Q: The target is a MOSC domain-containing protein from a Rhodospirillaceae bacterium.

Target sequence: MIKGRVVSLFTTPNGANKMISANHLSCVAGKGIEGDRYALGTGTYSKKPEPGRQLTIIEIEELEALKDHTNISCLPEQCRRNVISEGIRLNDLIGKIISIGTVQLRVHRLCQPCGYLEGKLKKPGLKDALWDKGGVRCEVLNDGKIMVENDISLVE

Starting binder: DKELEKEFEEFVEKNILPRVSKYSGKRGKELKKRVKKLIKEYEKEAKKVKSVNELIDLIDELMQDIYIAAEELGLSKTSKGELENN

Structure prediction before any mutation:
């Protein structure tokens, strides 16, 4: 059985703000994370609903490997993802349904790093170093709460 | 914000248009058409952006829409975006 865990959680109510560490995320089916910029419609554009915009996850191992292999540091709060996971290989789960605590998520696609962010962080090479390693975009399938230390597992 | 709007335009001109312009053939022409439409839509939102963080998110969403279009046209075998690495 593949089983990971939640290391840390982030949201922001306004796209203008830095990501804010949270102890839990309140998820709403078909909408995303309550209080997060995507669900609130503040500061981020979506001309067409896209389920993969609802919740993002990156493996802490990818951030650690980035530092080890390239000496580029990208802290969890800088990567603008909602969930930081440990112990589960998310790239292998595209198209699958996973659970985090009681919340089920469909893993839609890889979340590629943004070249504009690389320039603003002044970290040349960041986009290339995290290519295919920037986590996944997910759809929230049911209401519930995700908490730090929740298990992450494949639902079949 | 005119400065952020200009940064959006510069990113498009330097990072998106050159890569899309390398595609030819029927599927490449269709990708170019869809990308041009996407850029016009996102330009309207770029006028409303008031912060670097908002612009980061906006560009990230634009690139995801471009990757989806490329995938739909069979120009990518995985979620890996040809526009970024090829």
């Amino acid at each position: 059985m593949i089983k990971g865990r939640v290391v840390s959680l982030f949201t922001t109510p306004n796209g203008a703000n830095k990501m804010i560490s949270a102890n839990h995320l309140s998820c709403v089916a078909g909408k995303g994370i309550e209080g997060d910029r995507y669900a609130l419609g503040t500061g981020t554009y979506s001309k067409k609903p896209e389920p993969g915009r609802q919740l993002t996850i990156i493996e802490i191992e990818e951030l650690e490997a980035l530092k080890d292999h390239t000496n580029i540091s990208c802290l969890p709060e800088q990567c603008r993802r909602n969930v930081i996971s440990e112990g589960i290989r998310l790239n292998d789960l595209i198209g699958k349904i996973i659970s985090i605590g009681t919340v089920q998520l469909r893993v839609h696609r890889l979340c590629q790093p943004c070249g504009y962010l690389e320039g603003k962080l002044k970290k040349p090479g960041l986009k290339d170093a995290l290519w295919d390693k920037g986590g996944v975009r997910c759809e929230v399938l049911n209401d519930g709460k995700i908490m730090v230390e929740n298990d992450i597992s494949l639902v079949e | 914000d005119k400065e952020l709007e200009k940064e959006f335009e510069e990113f498009v001109e330097k990072n998106i248009l050159p890569r899309v312009s390398k595609y030819s053939g029927k599927r490449g022409k269709e990708l170019k058409k869809r990308v041009k439409k996407l850029i016009k839509e996102y330009e309207k939102e770029a006028k409303k952006v008031k912060s670097v963080n908002e612009l980061i998110d906006l560009i990230d969403e634009l690139m995801q829409d471009i990757y989806i279009a490329a995938e739909e046209l069979g120009l990518s075998k995985t979620s890996k975006g040809e526009l970024e690495n090829n």

A: All structures and outcomes here are computed, and none has been confirmed by measurement.

Q: What does F11L+D65N do to the starting binder?

A: It ranks lower. At the start, F11 in binder helix 1 rests against target G115 and Y116, and D65 in helix 3 forms a salt bridge with target R53. The variant cannot be placed reliably, so the lost ring and lost charge are both only suspects. The starting binder remains the baseline.

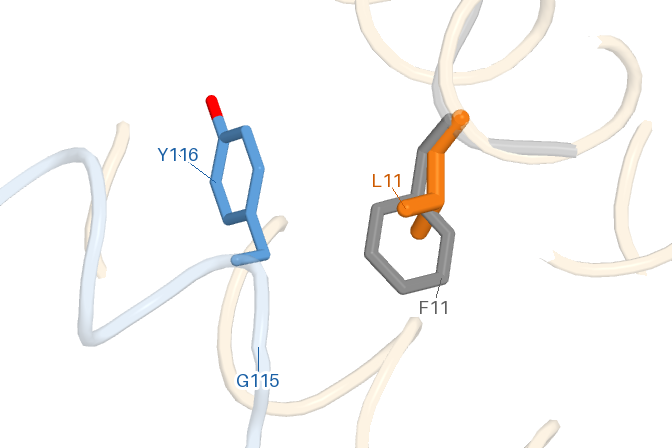
F11L is overlaid on the earlier pose near target G115 and Y116, with old side chains gray, new ones orange and target residues blue. These views use one predicted model apiece and draw its polar contacts as dashes; the text follows the consensus of the predictions, so the two can differ.

Q: What about D57W+E61S, both in helix 3?

A: The ranking is essentially unchanged. Binder D57 and E61 give up salt bridges to target R37, R80, R53 and R137. In a shifted pose, W57 lies against the target loops around G15 and G43, while S61 hydrogen-bonds to target T44 and the Y45 backbone. These contacts may offset the lost charge pairs, but neither mutation is kept.

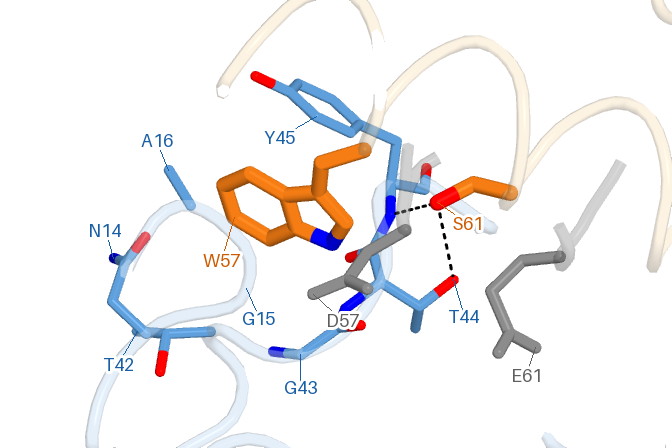
D57W+E61S is shown with target N14 to A16 and T42 to Y45.

Q: How does D60Y+E61Q fare?

A: The modelled interface deteriorates. Binder D60 pairs with target R137 in the baseline, and E61 with R53 and R137. Removing both charges plausibly weakens the attraction to these arginines, though the variant's placement is too uncertain to show new contacts.

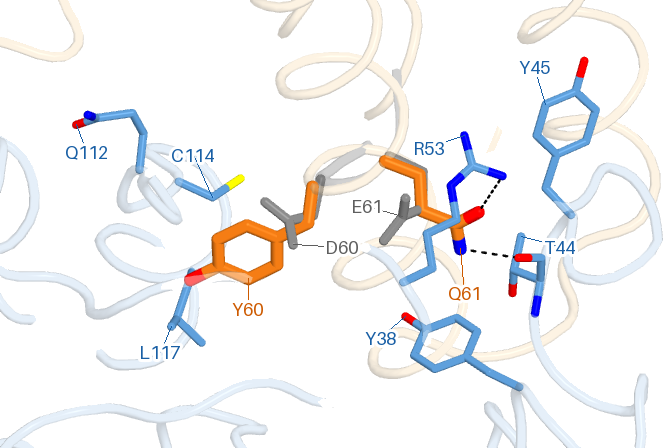
D60Y+E61Q is shown near target Y38, Y45, R53 and C114.

Q: And Q64D+D65N, further along helix 3?

A: Predicted affinity increases greatly, and this becomes the baseline. Binder Q64 simply rests on target R137, whereas D64 forms salt bridges with R53, R109 and R137. N65 holds target R53 through a hydrogen bond in place of a salt bridge. The negative charge seems better placed amid the arginines, although neither mutation is tested alone.

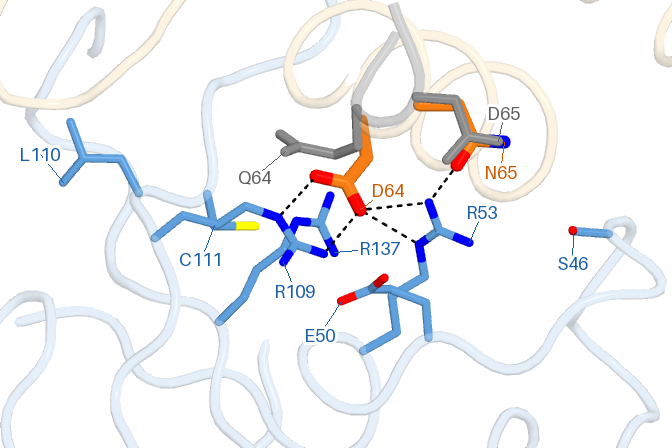
Q64D+D65N is shown with target R53, R109 and R137.

Q: What comes of L4F+E7S in helix 1?

A: This pair ranks lower. Binder E7 hydrogen-bonds to target Y116 and pairs with K120, while the short, neutral S7 merely touches Y116. Binder L4 only grazes that tyrosine, and F4 makes no lasting contact. Losing the glutamate's polar links is the likelier cause.

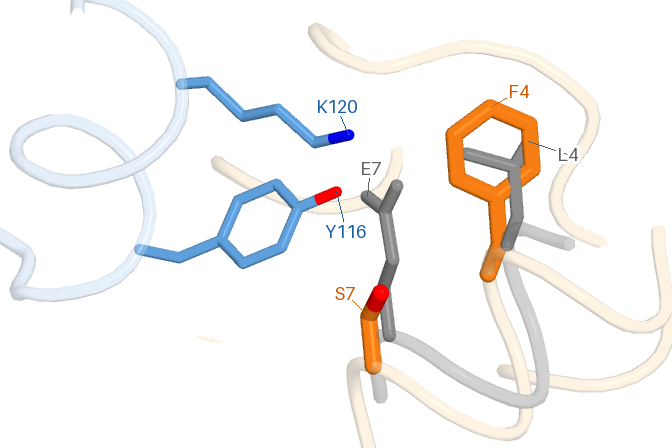
L4F+E7S is shown beside target Y116 and K120.

Q: What is the effect of F11H+E61W?

A: Predicted affinity decreases. Binder F11 covers target C114, G115 and Y116, but the more polar H11 reaches only Y116. W61 lies against target Y38, Y45 and R53, without the hydrogen bonds E61 makes to the Y45 and S46 backbone. Either loss could matter.

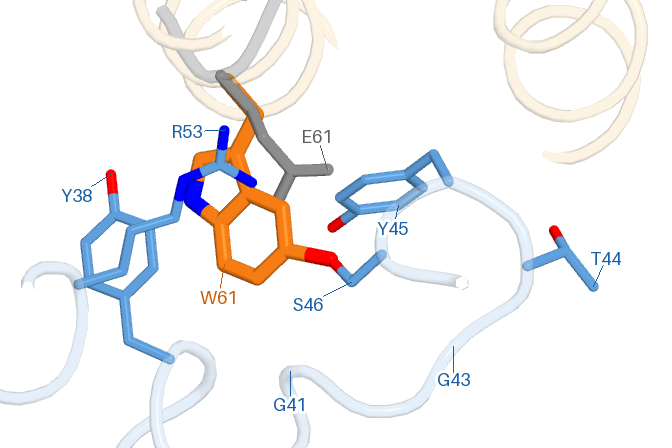
E61W is shown among target Y38, Y45, S46 and R53.

Q: How about Y42N+S51N, in helix 2 and the loop after it?

A: The ranking stays about level. Binder N42 loses the tyrosine's contact with target Y45, and N51 brushes target G15 where S51 sat against A16. Binder E61 meanwhile gains a salt bridge to target R53. The original contacts appear replaceable, but the baseline stands.

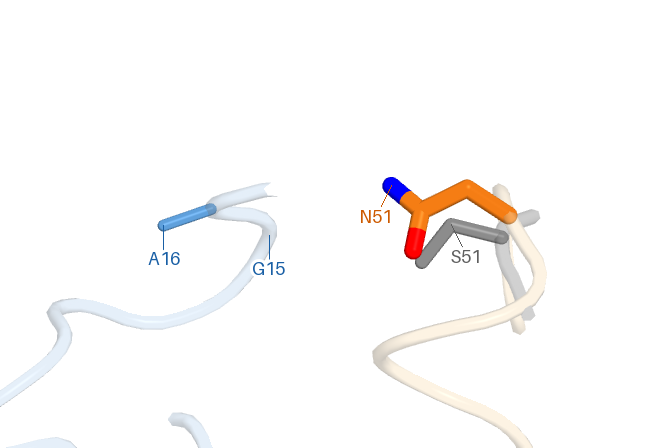
S51N is shown next to target G15 and A16.

Q: What happens with L55E+D57E in helix 3?

A: Predicted affinity hardly moves, so neither is adopted. Binder E55 touches target Y116 as the leucine does. E57 preserves the aspartate's salt bridges to target R37 and R80, suggesting that this site accepts either length of acid.

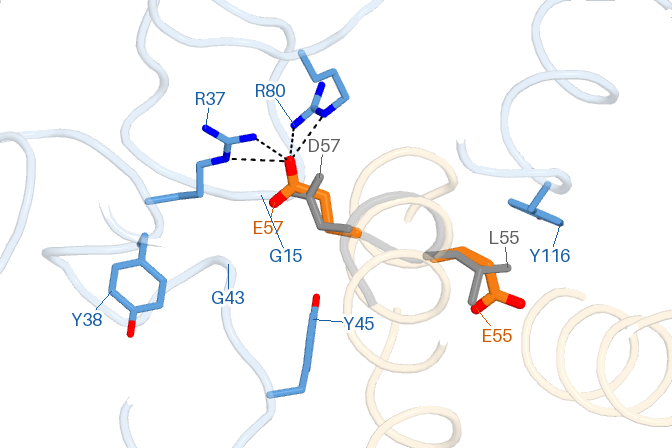
L55E+D57E is shown with target R37, R80 and Y116.

Q: And the loop mutations V49M+K80E?

A: They make no real difference and are left behind. Methionine takes over the nonpolar contact of binder V49 with target Y45. Binder K80 touches target L110 and E80 has no stable partner, so that contact seems dispensable.

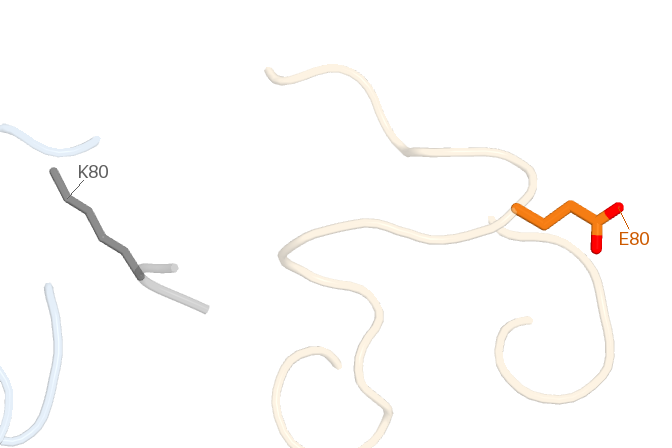
K80E is shown with the old binder overlaid on the new pose and no target residue close enough to draw.

Q: Where does F11M+E54M land?

A: It ranks lower than the baseline. Binder M11 retains target Y116 but loses C114 and G115. In helix 3, M54 preserves the backbone hydrogen bonds to target G15 and Y45, while packing less against G15. A flexible chain may cover the patch around G115 less well than phenylalanine does, though M54 could contribute.

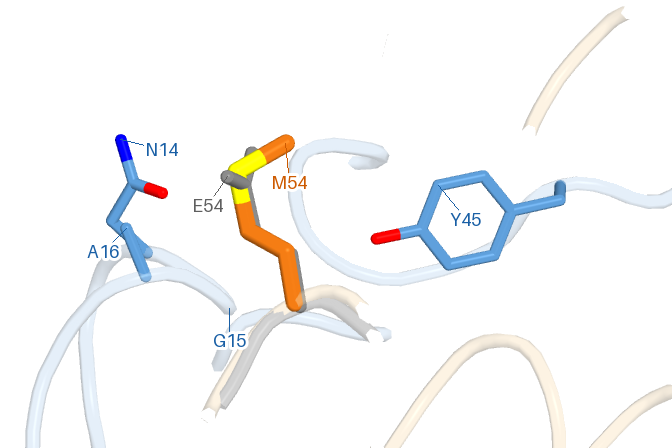
E54M is shown near target G15, A16 and Y45.

Q: What does Y42F+V52A do?

A: The modelled interface deteriorates. Binder F42 only skims target Y45, and A52, in helix 3, loses the valine's contact with target K120. The pose shifts, and binder E7 and F11 lose their hold on target Y116. Since N42 is tolerated, the smaller residue at 52 is a reasonable suspect, though unproven.

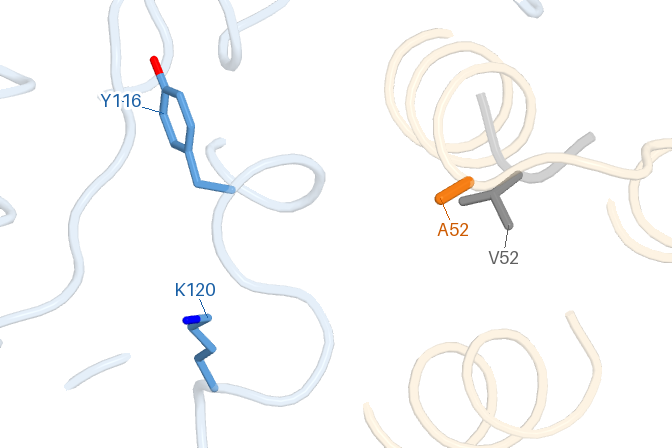
V52A is shown with target Y116 and K120.

Q: What about N15D+N65D?

A: This ranks higher, and both carry into the new baseline. In helix 1, binder N15 has no consistent partner, but D15 forms a salt bridge with target K127. Restoring binder D65 turns the hydrogen bond to target R53 back into a salt bridge. Each adds an acid opposite a positive charge, so either or both may explain the gain.

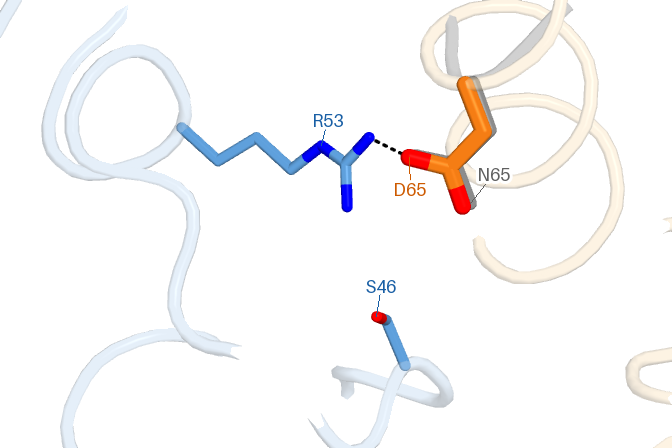
N65D is shown beside target S46 and R53.

Q: How does L31F+E43K in helix 2 compare?

A: It ranks about the same and is not kept. Neither binder position engages the target before or after, which probably explains why even a charge reversal passes unnoticed.

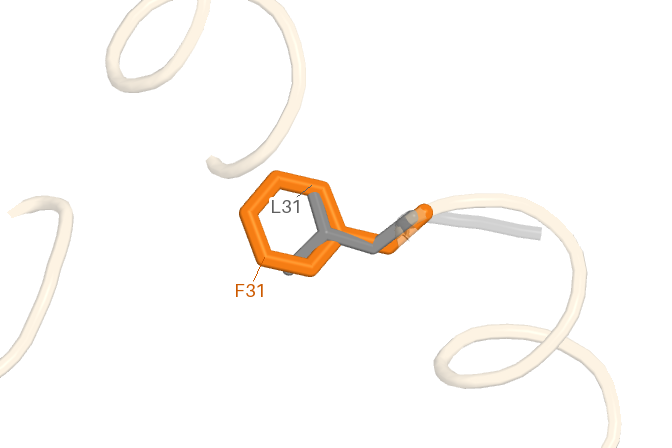
L31F is shown with no target residue near enough to draw.

Q: And E43K+D60E?

A: Predicted affinity holds roughly steady, as does the baseline. Binder K43 again stays clear of the target. The longer E60 trades the aspartate's salt bridge with target R137 for contact with C114. That bridge may be expendable because binder D64 also engages R137.

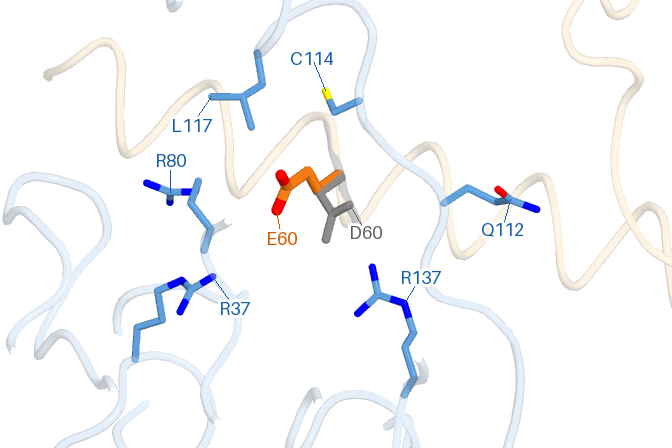
D60E is shown near target C114 and R137.

Q: What follows from E45F+S51V?

A: The modelled interface deteriorates sharply. Binder F45, in helix 2, still meets target Y45, and V51 still meets target A16. Nearby, binder V49 loses target Y45 and binder E54 packs less against target G15, but E61 gains contacts. These small changes do not explain so large a drop.

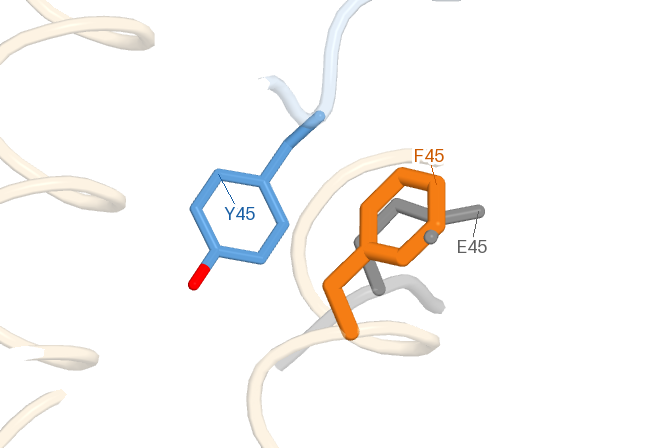
E45F is shown against target Y45.

Q: What is the result of E7Y+I59Y?

A: The design ranks far lower. Binder Y7 touches target Y116 but lacks the glutamate's hydrogen bond to it and salt bridge to K120. In helix 3, Y59 meets target C114 and Y116 as isoleucine does, yet binder D60 and E61 lose their polar links to target R137 and T44. The bulkier ring may unseat the helix, adding to the loss at position 7.

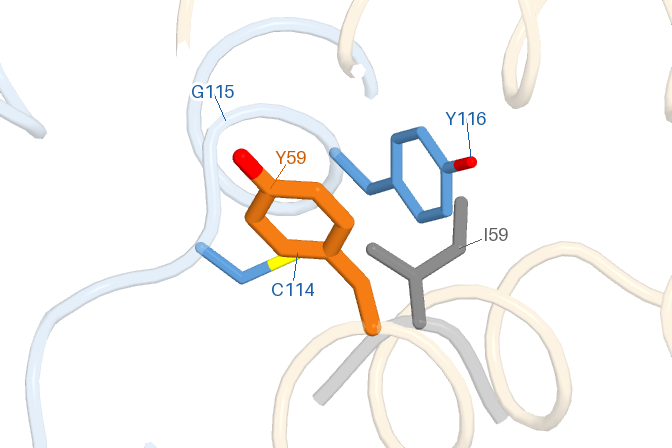
I59Y is shown with target C114, G115 and Y116.

Q: How does E61Q+D64E turn out?

A: Predicted affinity decreases steeply. Binder Q61 stays against target R53 but loses the hydrogen bonds to T44 and the Y45 and S46 backbone. Binder E64 keeps the arginine salt bridges, yet its extra length brings it near the like-charged target E50. Both the lost bonds and the repulsion are plausible causes.

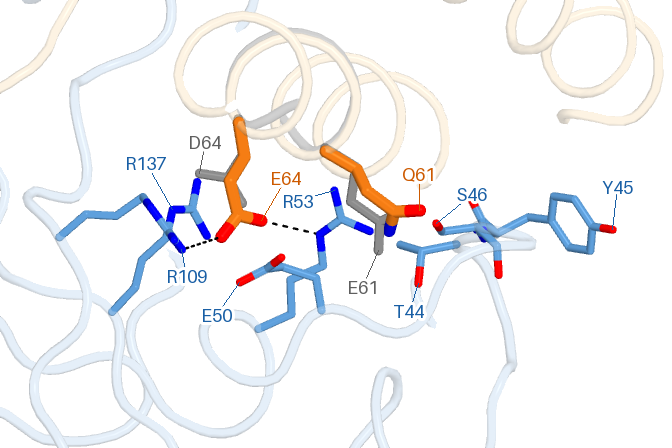
E61Q+D64E is shown with target T44 to S46, E50, R53, R109 and R137.

Q: Which design is best overall?

A: The baseline from round 12 ranks far higher than the start, with a confidently predicted interface. Its net mutations are N15D+Q64D, since position 65 returns to aspartate.

Final binder: DKELEKEFEEFVEKDILPRVSKYSGKRGKELKKRVKKLIKEYEKEAKKVKSVNELIDLIDELMDDIYIAAEELGLSKTSKGELENN

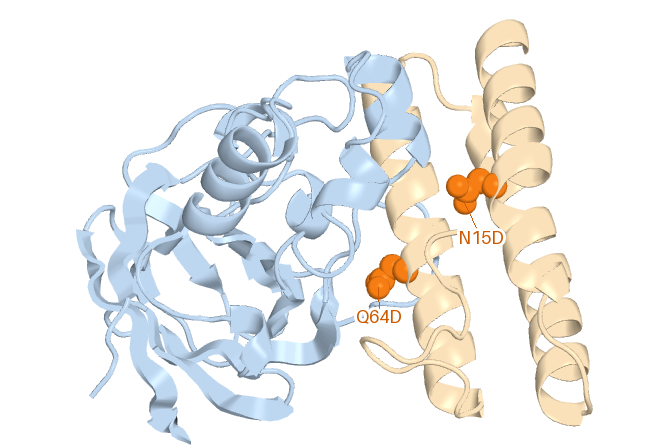
The whole final complex has the target pale blue, the binder pale orange and the side chains changed from the start as orange spheres.

Q: What does this target want from a binder?

A: The predictions favor acids facing its positive residues, though paired mutations make each position's role an inference. Binder helix 3 supplies most of them: D64 amid target R53, R109 and R137, D65 beside R53, and either acid at 57 for R37 and R80. Binder E61 suits the hydrogen bond donors of target T44 to S46, with serine tolerated alongside W57. Helix 1 adds E7 for target Y116 and K120, and D15 for target K127.

The predictions also favor nonpolar cover around target C114 to K120, from binder F11, V52, I56 and I59. Binder positions 31 and 43 appear free to vary, and 49, 55 and 80 tolerate the replacements tried.

The changes to avoid are those found in lower-ranking designs: replacing binder E7 or F11, shrinking V52, putting tyrosine at 59 or 60, putting glutamine or tryptophan at 61, combining E45F+S51V, and lengthening D64 toward target E50.